User: What is the target, and where does the binder sit?

Expert: It is a lipocalin family protein from Flavobacterium sp., possibly just one domain. A helical minibinder of 69 residues lies across its strands and nearby loops, where aromatic side chains mix with acidic and polar ones. All structures and binding effects here are computed predictions, not measurements.

User: The target sequence is MKSNLKKLFLIVTVCTTIIACSGGDDSSIVPLNQSENQLVGSWESLTTPHPNGNNNPNTYYRSFFTFRSDRTGINGFNEVISPVDQFSESNNIKWKATNTTITVTYEDNTEETGNYELLDANRLRGTFANGVVLTYTRQ

The starting binder is MKESLEELIKKFSKTLIIYMIEYLRSDDENIPIDPAAFLFVRSIIRKFKKYKSKEEIEKMLEERLKELE

Predicted complex (target, then binder):
């Protein structure tokens, strides 16, 4: 009985210390650079799919990002089938950027980096790792 | 708990299922579909591959497609 209580106390102490030291404070402490300040906001690209053989009405696909000033955000997608069904997916992200790249970190700690260009204050062109290019409009 | 893969697949449109099958058959490479749809399909399949093989996912999608025909 007595050895189990000591082991329990040690495990709790170690877990508490590690969690407190390695928390999210690093991401919230780092100020945004000039490029990052320009990226803050919500961005959407809405495209019309190529026709297929299923004879469905016009179906649109939406890609979107929200970049918040605390380095959190959302990356998501949805299908728009006017006016009825909308299947959607969204993911919480952390983000950072340079003058030419945006890096997104998902909840499972995987990272993606893409190239970007601000065409103007309201249009963002992204080039993804597989060569896919989308232009987003500020919302 | 979490929705099963089978339950999630029932929510997909026929068009989205067709795109997912095409994506899987192309070995996760770029295919000639709408760019936003491609990114959407890639995102879904990356999540599914954490739980099922490519071949299992493709089979499940093909079976669902037949149900919708």
């Amino acid at each position: 009985m007595k050895s189990n209580l000591k082991k329990l106390f040690l495990i709790v102490t170690v877990c508490t210390t590690i969690i407190a030291c390695s928390g999210g404070d690093d991401s919230s402490i780092v100020p945004l650079n000039q490029s990052e300040n320009q990226l803050v906001g919500s961005w959407e690209s809405l495209t019309t799919p190529h026709p297929n053989g299923n004879n469905n009405p016009n179906t649109y696909y939406r890609s979107f990002f929200t970049f918040r000033s605390d380095r959190t955000g959302i990356n998501g997608f949805n299908e728009v089938i006017s006016p009825v069904d909308q299947f959607s997916e969204s993911n919480n992200i952390k983000w950072k950027a340079t003058n030419t790249t945006i890096t997104v970190t998902y909840e499972d700690n995987t990272e993606e980096t893409g190239n970007y260009e601000l065409l103007d204050a309201n249009r963002l062109r992204g080039t993804f790792a597989n060569g896919v290019v989308l232009t987003y409009t500020r919302q | 708990m979490k929705e099963s893969l089978e339950e999630l697949i029932k929510k997909f449109s026929k068009t989205l299922i067709i795109y997912m099958i095409e994506y899987l058959r192309s070995d996760d490479e770029n295919i000639p579909i709408d760019p936003a749809a491609f990114l959407f399909v890639r995102s879904i399949i990356r999540k599914f591959k954490k739980y099922k093989s490519k071949e299992e996912i493709e089979k499940m999608l093909e079976e669902r497609l037949k149900e919708l025909e």

What does K11M do?

Expert: It is expected to be a much weaker binder than the start. Lys11, in the binder's first helix, rests against target Phe87, whereas methionine finds no lasting partner. Binder Leu39 also loses target Val132 and Leu134, suggesting that the effect spreads across the interface.

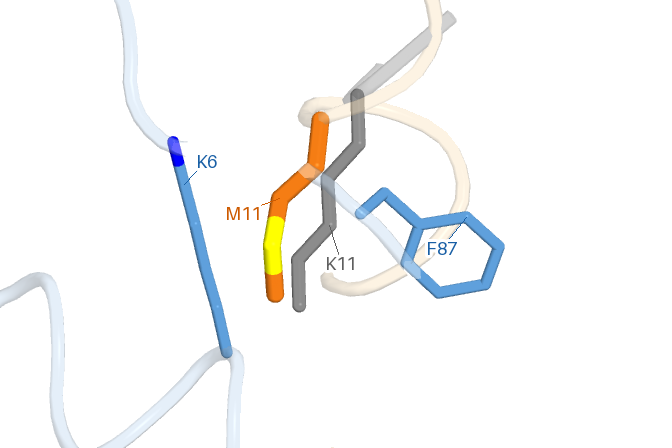
K11M near target Lys6 and Phe87, with the old side chain gray, the new one orange and target residues blue. Here and below, any dashes link polar atoms that lie close in one sampled model; only those that persist from model to model count as bonds in the text.

User: And R42N, in the third helix?

Expert: This one is expected to bind more weakly. Binder Arg42 forms a salt bridge with target Glu112, which the short, neutral asparagine cannot replace. Binder Asp34 also loses its hydrogen bond to target Thr47.

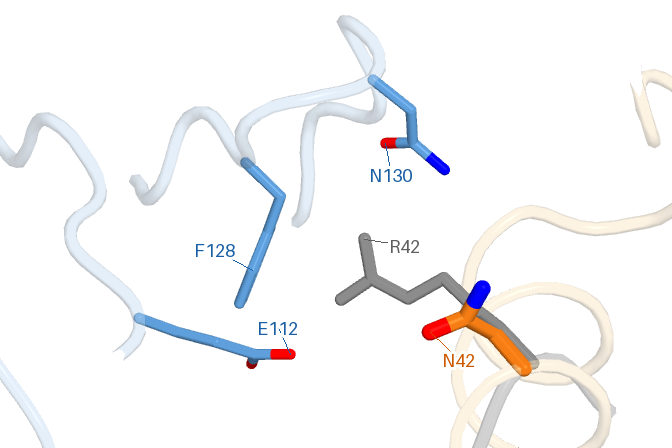
R42N beside target Glu112, Phe128 and Asn130.

User: What about I33L+L39K?

Expert: A much weaker binder is expected, with no reliable placement on the target. The binder's loop residue Ile33 only grazes target His50, but Leu39 nestles among target Phe77, Phe128, Val132 and Leu134. Putting a charge in that oily patch is the likelier problem, though the replacements are not separated.

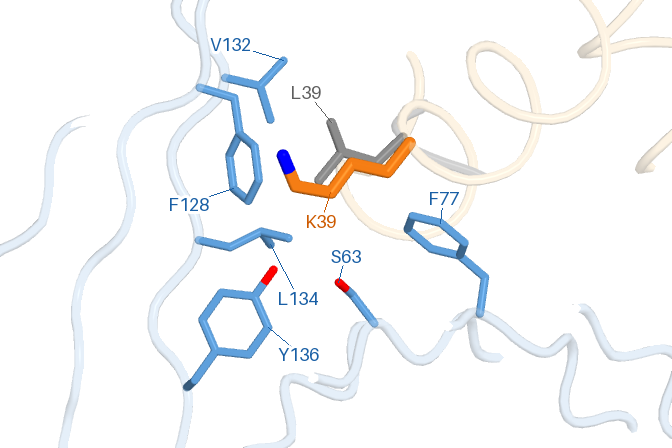
L39K laid onto the earlier pose, near target Phe77, Phe128, Val132 and Leu134.

User: How does F38V fare?

Expert: It is expected to be a weaker binder. Phe38, on the binder's third helix, touches target Asn130 and Val132, while the smaller valine reaches only Val132. Nearby binder contacts with target Thr47 and Leu134 also go, so the ring may help seat this end of the helix.

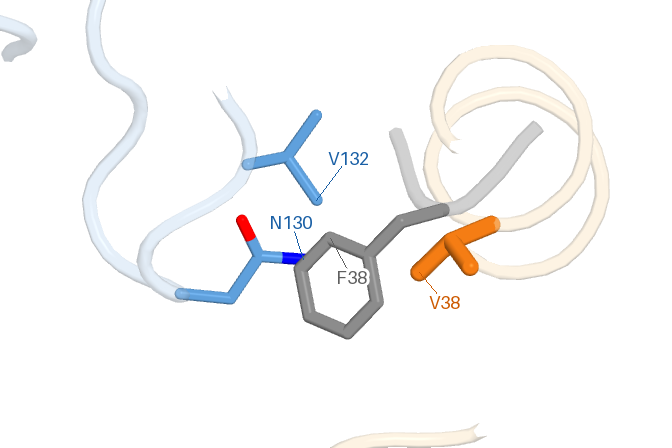
F38V next to target Asn130 and Val132.

User: What happens with A36I?

Expert: The design is expected to be a stronger binder, and becomes the running best. Near the start of the third helix, binder Ala36 touches only target Tyr61. Isoleucine keeps that contact and adds Ser45, Leu46, Arg62, Ser63 and Leu134. It probably fills space that alanine leaves empty, outweighing the contacts that binder Phe38 gives up.

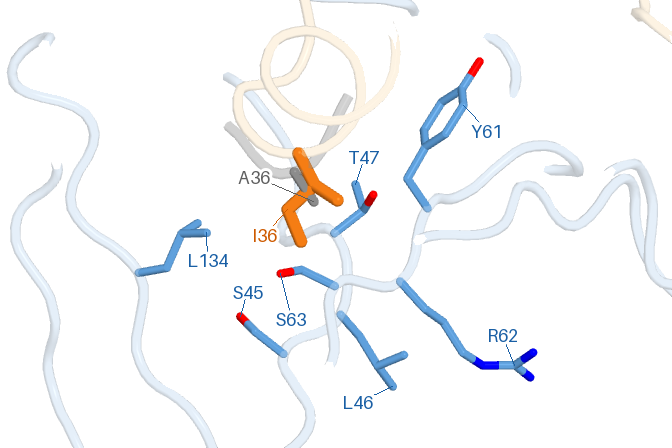
A36I among target Ser45, Leu46, Thr47, Tyr61, Arg62, Ser63 and Leu134.

User: With Ile36 carried forward, what does D34Q do?

Expert: Weaker binding is expected than for the running best. Asp34, in the binder loop before the third helix, hydrogen-bonds to target Thr47 and fits against both it and Tyr61. Glutamine keeps the bond but loses the snug fit with Thr47, so aspartate's shorter length or its charge may matter.

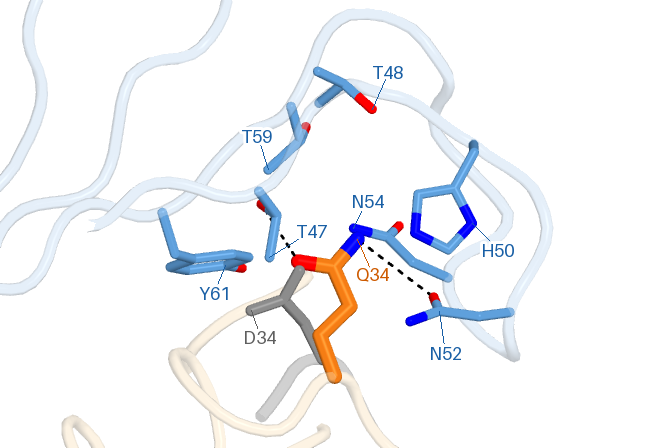
D34Q near target Thr47, His50 and Tyr61.

User: And L39M+I44H?

Expert: Together they are expected to make a much weaker binder. Binder residue 39 leaves target Phe77 and Phe128 for Glu112, and histidine loses Ile44's faint contact with target Phe87 and Glu89. The binder shifts, pulling its Phe40 off target Tyr61, Asn78 and Glu79. Either replacement could be disturbing this hydrophobic core.

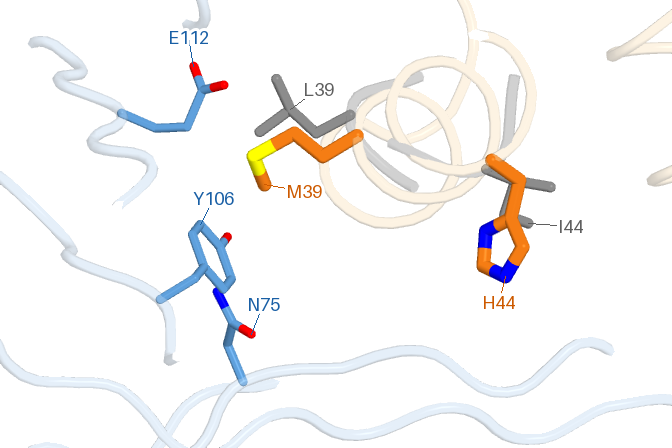
L39M+I44H near target Asn75, Tyr106 and Glu112, with the old binder laid onto the new pose.

User: What comes of R46K+K50E?

Expert: It is expected to bind about equally well, so the running best stays. Both third-helix salt bridges disappear: binder Arg46 with target Glu112, and binder Lys50 with target Asp108. However, the binder moves and its Leu16 meets target Phe77 and Glu79, which may compensate.

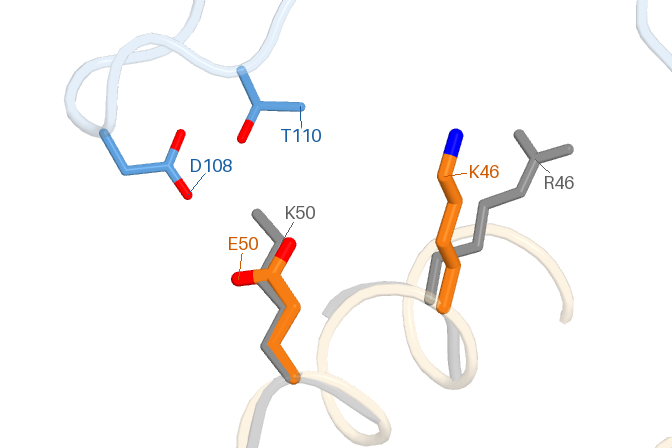
R46K+K50E near target Asp108 and Thr110, with the old binder laid onto the new pose.

User: How about F38W+K50E?

Expert: Here a much weaker binder is expected. Tryptophan, like the binder's Phe38, merely brushes target Asn130. Binder Glu50 gives up the bridge to target Asp108 and lies near the similarly charged Glu107, and the pose changes, costing binder Asp34 its hold on target Thr47. Repulsion may contribute, but the previous trial tolerates K50E, so the bulky tryptophan or the combination is also suspect.

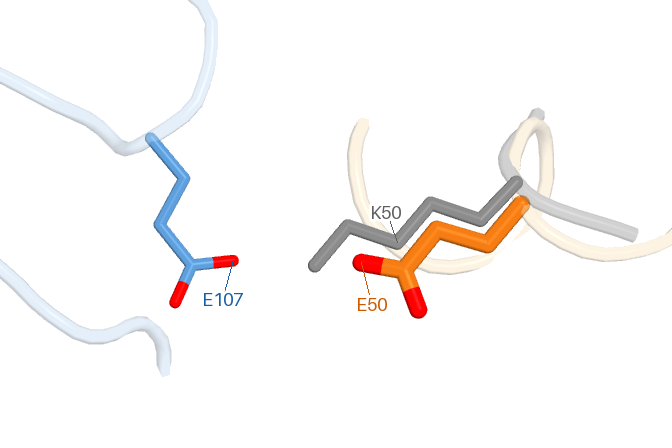
K50E near target Glu107, with the old binder laid onto the new pose.

User: What does Y19R+I44M give?

Expert: The pair is expected to bind much more weakly. Tyr19, in the binder's second helix, lies against target Tyr61, and arginine does not hold that contact. Binder Met44 engages target Phe87 and Glu89 more fully than isoleucine does, so the lost aromatic pairing is the more plausible cause.

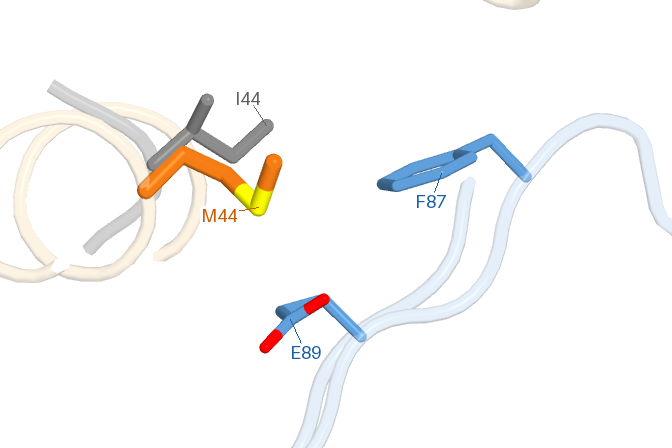
I44M beside target Phe87 and Glu89.

User: And A37F+L39T?

Expert: This trial is expected to yield a much weaker binder, and its position on the target is uncertain. Binder Ala37 sits against target Tyr61, where a ring may not fit, while threonine offers target Phe77 and Phe128 less hydrophobic surface than binder Leu39. Either could be responsible.

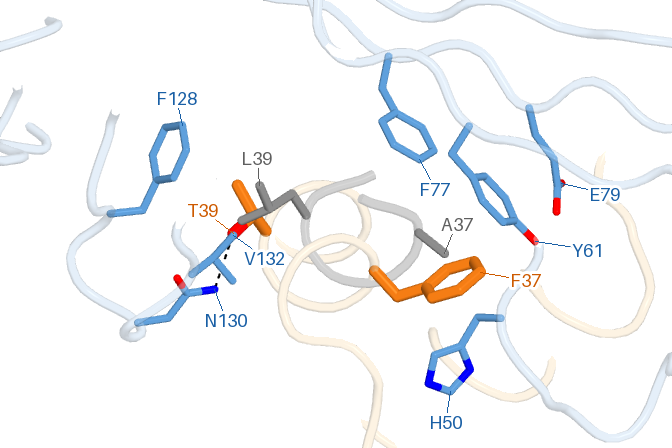
A37F+L39T near target Tyr61, Phe77 and Phe128.

User: What about D34L?

Expert: It is expected to be a much weaker binder. Leucine touches target His50 and Tyr61 but cannot make binder Asp34's hydrogen bond to target Thr47. Glutamine keeps that bond and costs less, which suggests that this loop position needs a polar group.

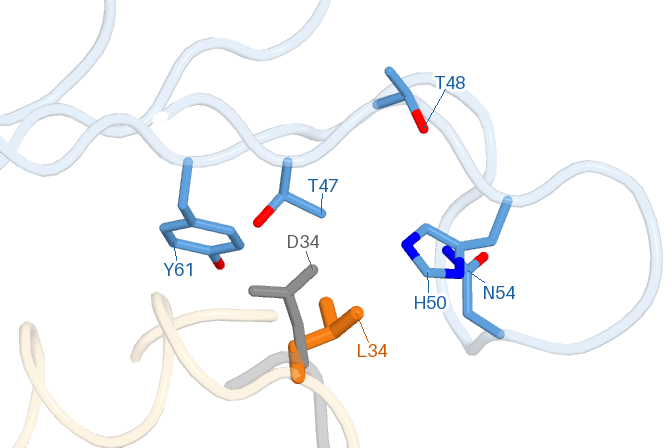
D34L near target Thr47, His50 and Tyr61.

User: How does F40M+K50H turn out?

Expert: A stronger binder is expected, and it becomes the running best. In the middle of the third helix, binder Met40 keeps phenylalanine's contacts with target Tyr61, Phe77, Asn78, Glu79 and Phe87, while binder Ile44 takes over Glu89. Binder His50 trades lysine's salt bridge with target Asp108 for a hydrogen bond. Flexible methionine may let the helix settle better, but neither replacement can be credited alone.

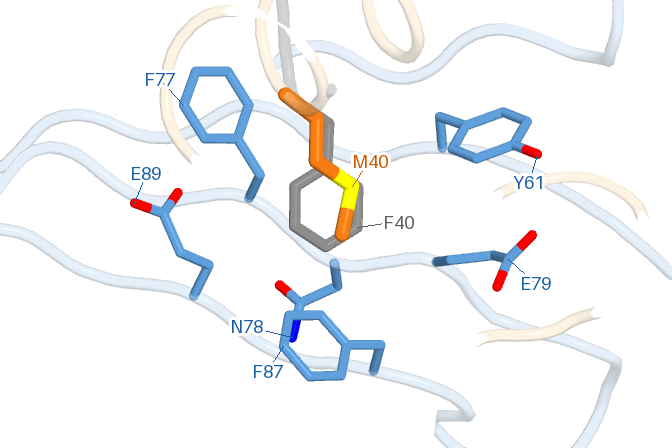
F40M among target Tyr61, Phe77, Asn78, Glu79, Phe87 and Glu89.

User: Keeping Ile36, Met40 and His50 as the base, what does I18L+M40Y do?

Expert: It is expected to be a much weaker binder. Binder residue 18, in the second helix, stays clear of the target either way. Binder Tyr40 hydrogen-bonds to the backbone of target Glu79 but loses Phe87. As the binder shifts, its Ser13 and Asn30 lose hydrogen bonds to target Glu79 and Asn130, respectively. Tyrosine's hydroxyl may fit poorly, though I18L could also alter the fold.

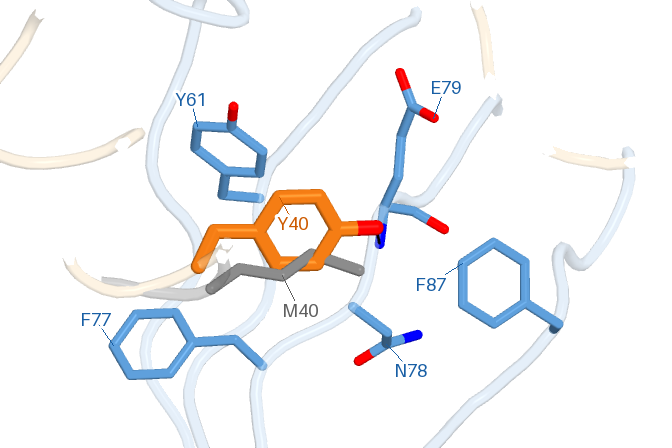
M40Y among target Tyr61, Phe77, Asn78, Glu79 and Phe87.

User: And L39A on its own?

Expert: The expectation is a weaker binder. Binder Ala39 still touches target Phe77 and Phe128, but presumably fills that patch less well than leucine. Binder Asn30 also loses its hydrogen bond to the backbone of target Asn130.

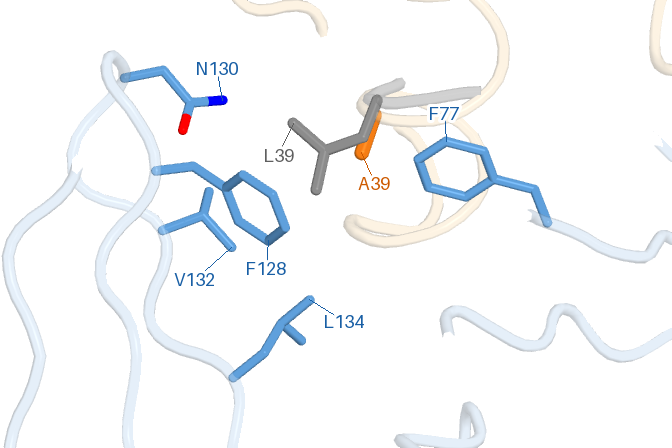
L39A near target Phe77, Phe128, Val132 and Leu134.

User: What does I44V change?

Expert: It is expected to be a comparable binder, leaving the running best in place. Though slightly smaller than binder Ile44, valine still meets target Phe87 and Glu89. Binder Lys11 slips off Phe87, without an evident cost here.

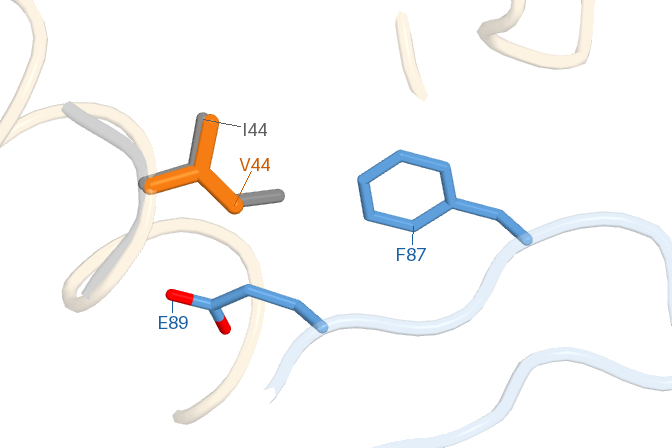
I44V beside target Phe87 and Glu89, with the old binder laid onto the new pose.

User: Which design is best overall?

Expert: The one carrying A36I+F40M+K50H. It is expected to be a much stronger binder than the start, and its interface is predicted with confidence.

Its sequence is MKESLEELIKKFSKTLIIYMIEYLRSDDENIPIDPIAFLMVRSIIRKFKHYKSKEEIEKMLEERLKELE

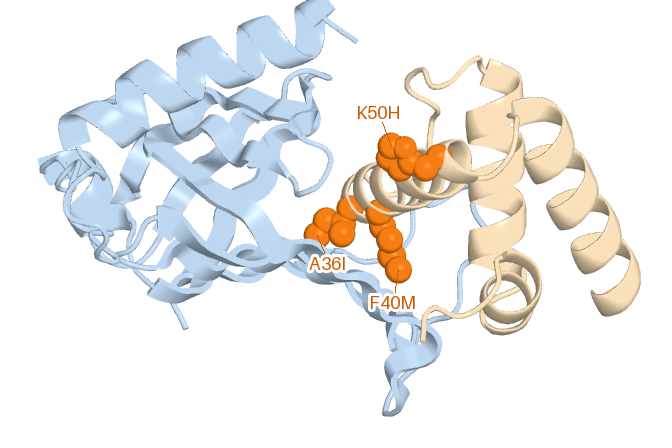
The whole final complex, with the target pale blue, the binder pale orange and side chains that differ from the start as orange spheres.

User: So what does this target want from a binder?

Expert: The predictions favor a hydrophobic core on the binder's third helix: Ile36 filling the space by target Tyr61 and Leu134, Leu39 against target Phe77 and Phe128, and Met40 spanning target Tyr61 to Phe87. Met40's advantage is seen only together with His50, which meets target Asp108. Position 44 accepts isoleucine or valine.

Around that core, they favor binder Asp34 bonding to target Thr47, binder Arg42 pairing with target Glu112, and keeping binder Lys11 and Phe38. The salt bridges from positions 46 and 50 look more negotiable.

They argue against leucine or glutamine at 34, a neutral, short residue at 42, and shrinking 38 or 39. Less certainly, since the evidence comes from paired replacements, they disfavor charged or polar residues at 39, bulk at 37, tyrosine at 40 and losing the ring at 19.